# Designing a helical minibinder against a loop surface

Loops pose an awkward chemical problem for a binder. They expose backbone groups that need hydrogen-bond partners once water is displaced, often right beside oily and charged side chains. The site studied here is mostly loop, and it lies on an L-asparaginase N-terminal domain-containing protein from Bacillariophycidae.

The target sequence, possibly a single domain of the protein: MKFLFVQTGGTIDKDYPKITNGWGFEISEEPAFQRLLRDKCTHQQVPPSFEYEFMTVCRKDSTEINDFDRAELVRLVGDRLLQSEQQQQQQQQREIGNNDNHNKHANNLPFDGVVITHGTDTMAETARFLAEQHKHSHKVLPPILVTGAMLPERFSDSDASFNLGMAIAAVQLSPPGFVGICMHGLVLKHDEIDRDAVTGQFVRRLLHE

The starting minibinder, 70 residues long: MSEEMKAEAEEIDEKIEEIAREWKRRGGHGVEELERKLEELFSKAKHPELRRMLQENLPFILDILIRLKL

In silico complex, binder last:
């Protein structure tokens, strides 16, 4: 089982303020999910049984993400998913003539899910954008979950590990073609996402109102 | 900020992290000890403008370090 983790930025990725950055919360070069996977998914130095790759599309607060960024996200993720399928098909054709196949799956496994880290303010817009672009695809893509955090992963009281753990579980349980968000105990399909007008908390949209 | 002041700021940033990691390693108890170590570090800053800025921001820095995973 193999996942693609994709960074776009947001509070989840912010580092602590430093003198040299004028006490600002800058987005660090190391993605929060890479730290979390290393620290939370390794038991007694034994790595998790799933494989993964990661990529960075951008390092922006969600309020800075525009439609050009979202189009780039769609393009780069789509290209990587297609490349993975093509590599698998080529390796399977070569292996028809070979009896030794113990290394055939190492780097060519297709992705079973995509997890995107994103700032919370416009996360729903990105999920809807991805879903709209998926309607125009000739292929059914693996499940895509967008997640993030209200506090930097670097903080001991961050919600980051909770949301990422949920997103990893949700991509395993979601059907191909699913696009949604995963935040604070909810898995919301792209057309189910709403926010409480007073608190700003993500809530499930009522389908028959 | 001059290049010399930037170099000192980088050195101080590293020492802040070292102090915070040691404090967390010992269980993160005794916020007053963490504050005292930072006060001592900041008082030794060579550039007066940097020293003042560090001393003025000590409560903010302390709050961040208490919450930080290291």
């Amino acid at each position: 089982m193999k996942f693609l983790f994709v960074q776009t930025g947001g509070t989840i990725d912010k580092d602590y303020p430093k003198i040299t950055n004028g006490w600002g919360f800058e987005i660090s070069e190391e993605p929060a999910f890479q730290r979390l996977l290393r620290d939370k998914c390794t038991h007694q130095q034994v790595p998790p049984s799933f494989e993964y790759e990661f990529m960075t599309v951008c390092r922006k607060d969600s309020t800075e993400i525009n439609d050009f960024d979202r189009a780039e996200l769609v393009r780069l993720v789509g290209d990587r998913l297609l490349q993975s399928e093509q590599q698998q098909q080529q390796q399977q054709q070569r292996e028809i003539g070979n009896n030794d196949n113990h290394n055939k799956h190492a780097n060519n496994l297709p992705f079973d899910g995509v997890v995107i880290t994103h700032g919370t303010d416009t996360m729903a817009e990105t999920a809807r954008f991805l879903a709209e672009q998926h309607k125009h695809s000739h292929k059914v893509l693996p499940p895509i979950l967008v997640t993030g955090a209200m506090l930097p992963e670097r903080f001991s009281d961050s919600d980051a590990s909770f949301n990422l753990g949920m997103a990893i579980a949700a991509v395993q349980l979601s059907p191909p073609g699913f696009v949604g968000i995963c935040m604070h105990g909810l898995v919301l399909k792209h057309d189910e996402i709403d926010r409480d007008a007073v608190t700003g908390q993500f809530v499930r949209r009522l389908l028959h109102e | 900020m001059s290049e010399e002041m930037k170099a000192e700021a980088e050195e101080i940033d590293e020492k802040i992290e070292e102090i915070a990691r040691e404090w967390k390693r010992r269980g993160g108890h005794g916020v007053e000890e963490l504050e005292r170590k930072l006060e001592e570090l900041f008082s030794k800053a060579k550039h007066p403008e940097l020293r003042r800025m560090l001393q003025e921001n000590l409560p903010f820095i302390l709050d961040i370090l208490i919450r930080l995973k290291l």

All structures and binding effects described here are computed predictions, not experimental findings. Each candidate is made from the best design so far, called the parent, and compared with it. The first parent is the starting design, which cannot be placed reliably on the target.

## Helix 1

The first candidate carries two mutations in helix 1, A to K at position 9 and E to Y at position 17. Without a dependable starting pose, neither old residue has contacts to describe. The predicted effect is positive, and this candidate becomes the parent. Binder K9 hydrogen-bonds to target T20 and N21, while binder Y17 rests on target I19 and hydrogen-bonds to the backbone of target Y16. Both side chains combine a nonpolar body with a polar tip, which plausibly suits an exposed loop, but this comparison cannot divide the credit.

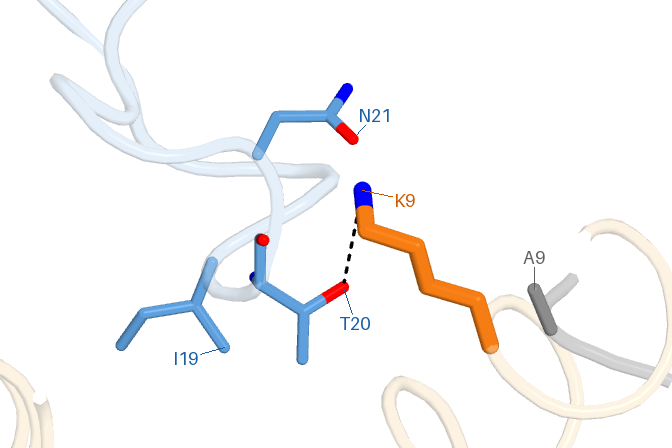
A to K at position 9, with the old side chain in gray, the new one in orange, and target I19, T20 and N21 in blue. Here and below, any dashes link polar atoms that lie close in one sampled model; the discussion ignores those that don't recur across predictions.

## Helix 3, the tail and their neighbors

Next, L to H at position 54 in helix 3 is combined with K to E at position 69 in the C-terminal tail. In the parent, L54 touches target T20, and K69 lies along target E153 to S156, forming a salt bridge with E153. The pair is computed to be unfavorable. The pose shifts, H54 meets target I19, E69 pairs with target K40, and binder K9 loses its hydrogen bonds to T20 and N21. Either mutation could be responsible.

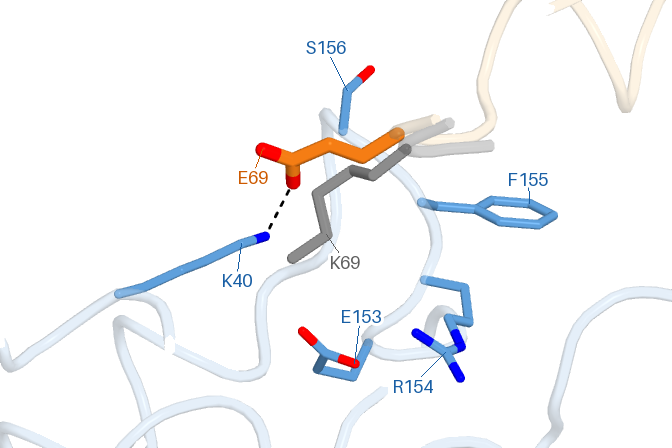
K to E at position 69, shown with target K40 and E153 to S156.

A single mutation, L to A at position 54, trims the same leucine that lies against target T20. Its predicted effect is negative, so the parent stays. The binder again shifts, bringing A54 to target W23 and costing binder D13 its hydrogen bond to the backbone of target I19. Since both replacements accompany a shift, leucine's nonpolar bulk may help set how the binder sits.

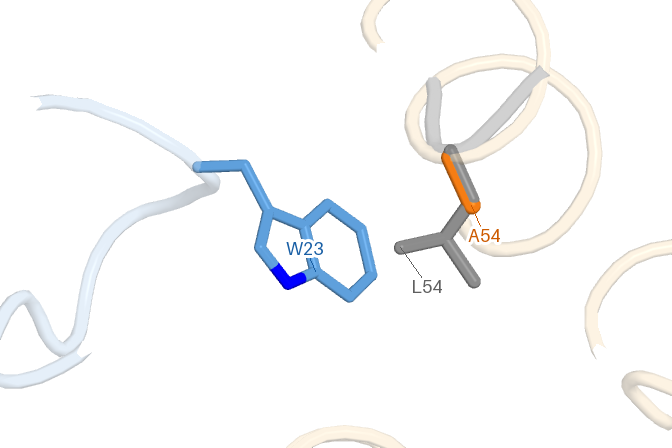
L to A at position 54 beside target W23, with the old binder laid onto the new pose.

Another candidate pairs Y to E at position 17 with H to T at position 29. Y17 contacts target I19 and the Y16 backbone, whereas H29, in a binder loop, has no consistent partner. The result is computed to be unfavorable, and no reliable pose remains. Losing the tyrosine ring is the likelier cause, although the two mutations are not separated here.

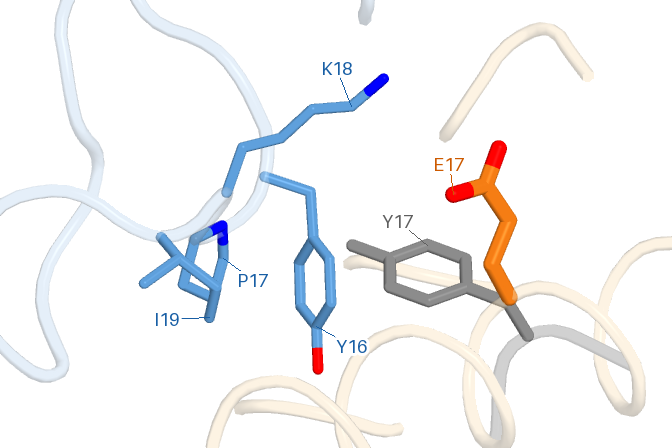
Y to E at position 17, shown with target Y16, P17, K18 and I19.

In helix 3, L to A at position 65 shortens a side chain that leans on target I19. The predicted effect is strongly negative, and the binder can no longer be placed with confidence. A methyl group probably cannot fill the space that leucine occupies, whether against the target or within the binder's own fold.

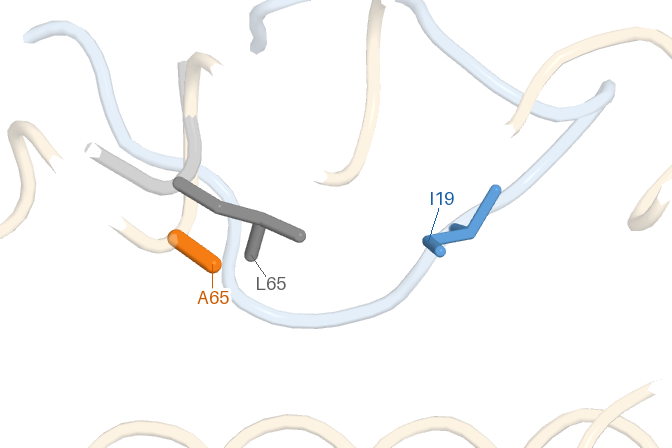
L to A at position 65, shown with target I19.

K to E at position 69 now appears alone, replacing the lysine that pairs with target E153. This is computed to be favorable, and E69 is carried forward. It forms a salt bridge with target K40, touches S156, and uses its backbone to hydrogen-bond with target Y16 and R154. A negative charge may suit the neighborhood of target K40 and R154 better than a positive one. The result also points to H54 as the liability in the earlier pair.

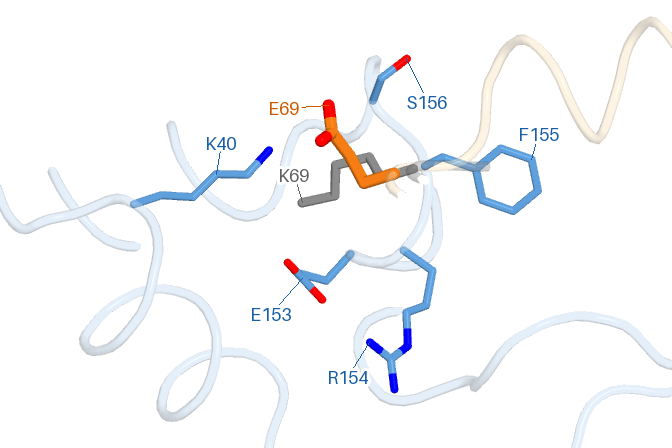
K to E at position 69 among target K40, E153, R154, F155 and S156.

At the end of helix 3, R to L at position 67 replaces an arginine that lies on target F155, bonds through its backbone to S156, and forms a salt bridge with D157. The predicted effect is negative. Leucine preserves the F155 and S156 contacts but cannot pair with D157, which suggests that the charged group contributes something packing does not replace.

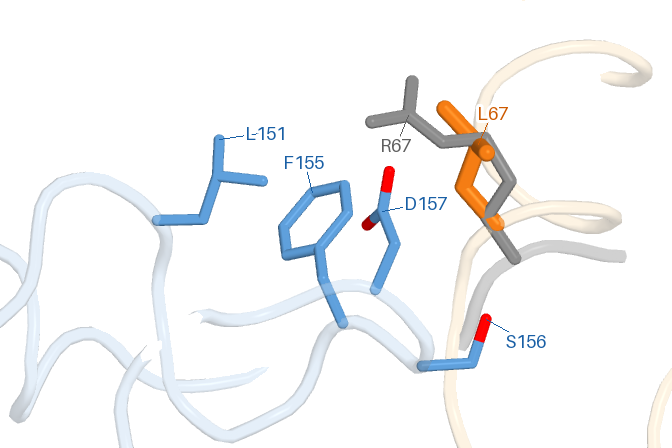
R to L at position 67, shown with target L151, F155, S156 and D157.

The following candidate combines R to K at position 67 with E to Y at position 69, altering the partners of target D157 and K40, respectively. Together they are computed to be highly unfavorable, leaving no trustworthy pose. Lysine keeps the charge but lacks arginine's broad hydrogen-bonding head, while tyrosine trades a charge for bulk. The damage cannot be assigned to either alone.

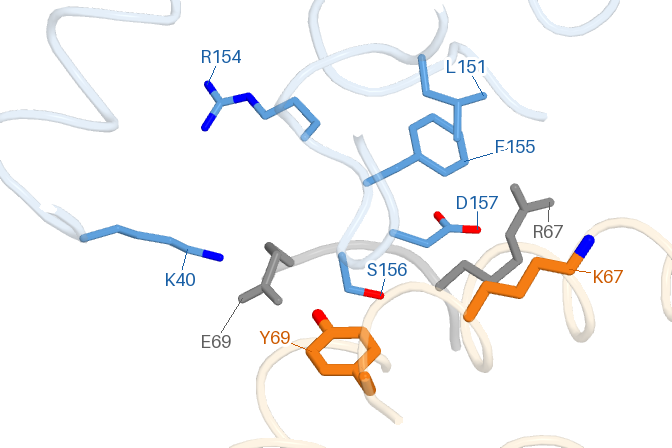
R to K at position 67 and E to Y at position 69, with the variant laid onto the earlier design's pose near target K40, R154, F155 and D157.

## Helices 1 and 3 around target T20

I to T at position 12 and M to F at position 53 change one residue in each of these helices, both touching target T20. The predicted effect is positive, and both mutations pass into the parent. T12 stays against T20, F53 reaches target I19 and W23, and binder D13 gains contact with I19. An aromatic ring meeting two hydrophobic side chains is an appealing explanation, but T12 may contribute too.

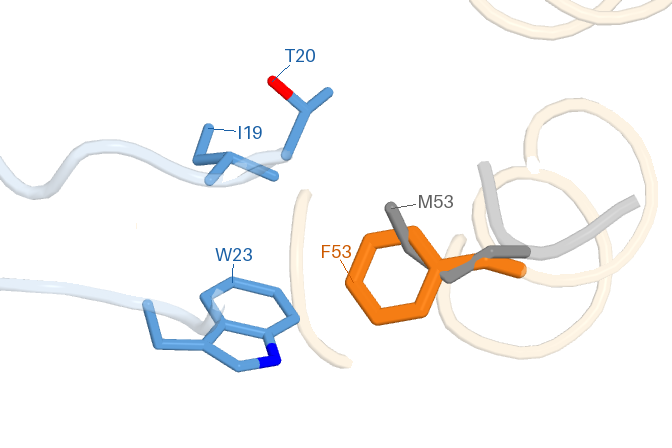
M to F at position 53, shown with target I19, T20 and W23.

## The tip of the tail

E to K at position 69 restores the original lysine. In this parent, E69 makes backbone hydrogen bonds to target Y16 and R154, without the K40 salt bridge. The reversal is computed to be strongly unfavorable. K69 regains its salt bridge to target E153 and its packing along E153 to S156, but loses the bond to Y16, and binder Y17 loses contact with target Y16 and P17. Glutamate's advantage may therefore lie in how it seats the binder against Y16, more than in any one ion pair.

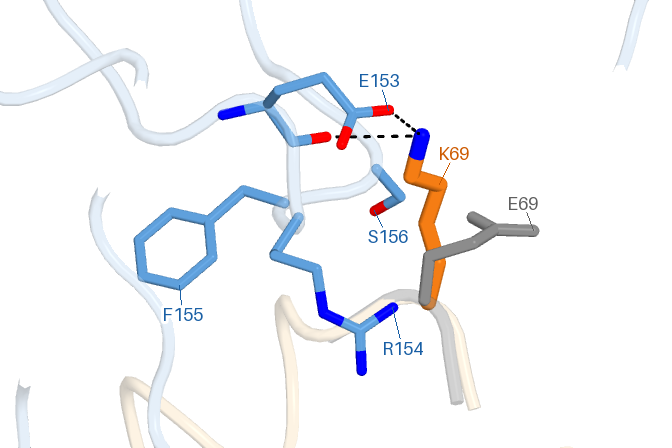
E to K at position 69, shown with target E153 to S156.

L to W at position 70 enlarges the terminal residue, which rests on target Y16. Here the predicted effect is negative. Tryptophan still touches Y16, and binder I64 gains contact with target W23, but binder L68 parts from target P17. The larger ring may displace its neighbor, though the contacts offer no clear explanation.

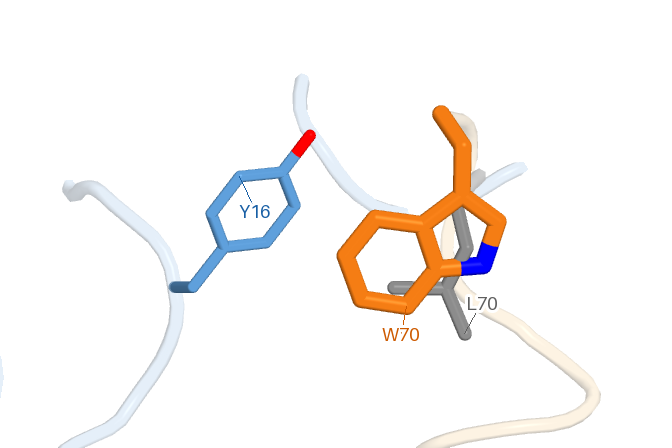
L to W at position 70 beside target Y16.

## Helix 1 along target Y16 to W23

D to E at position 13 lengthens an acidic side chain by one methylene group. The aspartate lies against target K18, I19 and T20, hydrogen-bonding to the latter two. The mutation is computed to be favorable and is kept. E13 retains the K18 and I19 contacts, including the bond to the I19 backbone, but releases T20. Meanwhile binder I16 and Y17 both reach target W23. The benefit may come from this repacking around the tryptophan, since E13 itself touches less than before.

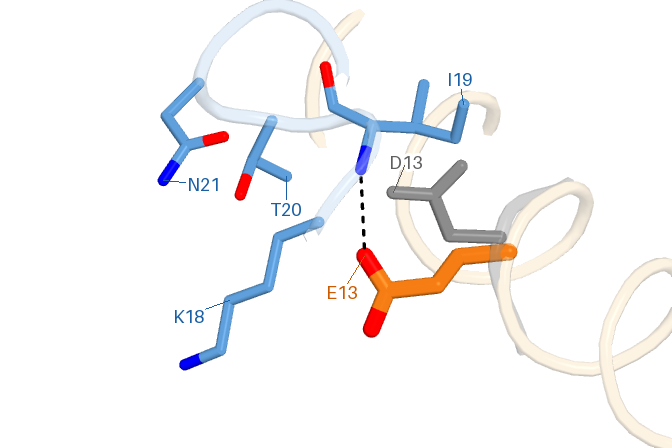
D to E at position 13, shown with target K18, I19, T20 and N21.

Y to E at position 17, this time by itself, replaces a ring that contacts target Y16 and W23 and hydrogen-bonds to the P17 backbone. A large negative effect is predicted, and the pose becomes uncertain. Glutamate offers neither an aromatic face nor a hydroxyl donor, which probably also explains the earlier candidate that carried this mutation.

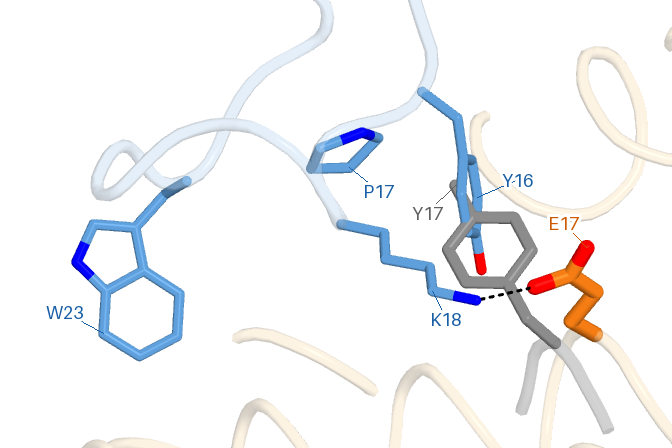
Y to E at position 17, shown with target Y16, P17, K18 and W23.

## The tail against target Y16

L to Y at position 68 alters a residue nestled among target Y16, R154 and F155. It is computed to be very unfavorable, with no dependable placement of the binder. Leucine spans two target loops here, and a longer, rigid ring with a polar tip may not fit between them.

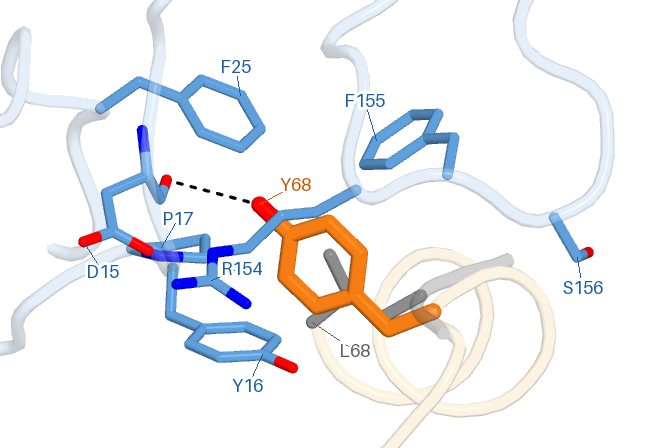
L to Y at position 68, with target residues including Y16, P17, F25, R154 and F155.

L to M at position 70 swaps the branched side chain on target Y16 for an unbranched one of similar size. The predicted effect is strongly negative. Methionine only grazes Y16. Taken with the tryptophan result, this suggests that leucine's compact shape matters beyond its hydrophobicity.

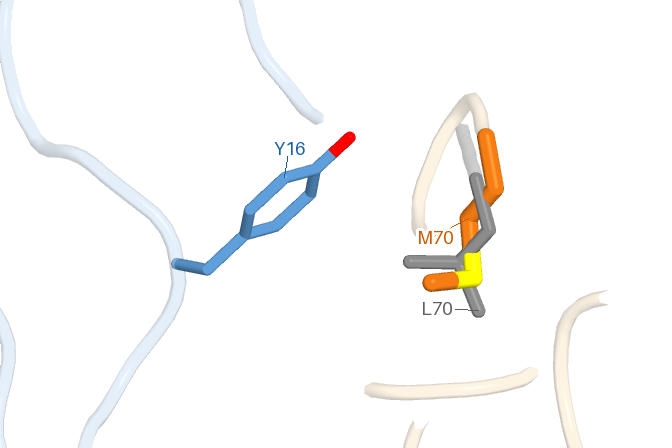
L to M at position 70 beside target Y16.

## The whole interface

The best design is the candidate that introduced E13. It carries K9, T12, E13, Y17, F53 and E69, is computed to be far more favorable than the start, and has a confidently predicted interface.

Its sequence: MSEEMKAEKEETEEKIYEIAREWKRRGGHGVEELERKLEELFSKAKHPELRRFLQENLPFILDILIRLEL

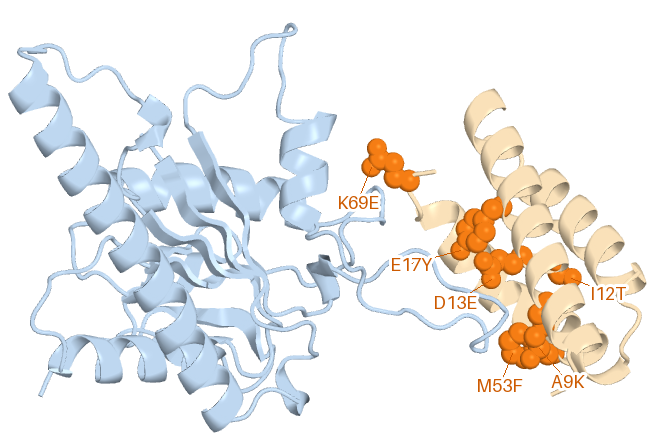
The final complex, with the target in pale blue, the binder in pale orange, and side chains that differ from the start as orange spheres.

The predictions favor a binder that surrounds target W23 with nonpolar surface, supplied here by I16, Y17, F60, I61, I64 and L65. Of these, tyrosine at 17 and leucine at 65 have direct support from single mutations. Along target K18 to T20, glutamate is preferred to aspartate at binder position 13, and leucine at 54 appears to steady the pose. Binder K9, T12 and F53 are supported only as members of paired mutations.

Near the binder's C terminus, the predictions favor arginine at 67 facing target D157, leucines at 68 and 70 against target Y16, and glutamate at 69. They argue against alanine at 54 or 65, histidine at 54, glutamate at 17, leucine at 67 and lysine at 69. In the tail they also disfavor tyrosine at 68 and tryptophan or methionine at 70, where the target seems to want compact, branched side chains.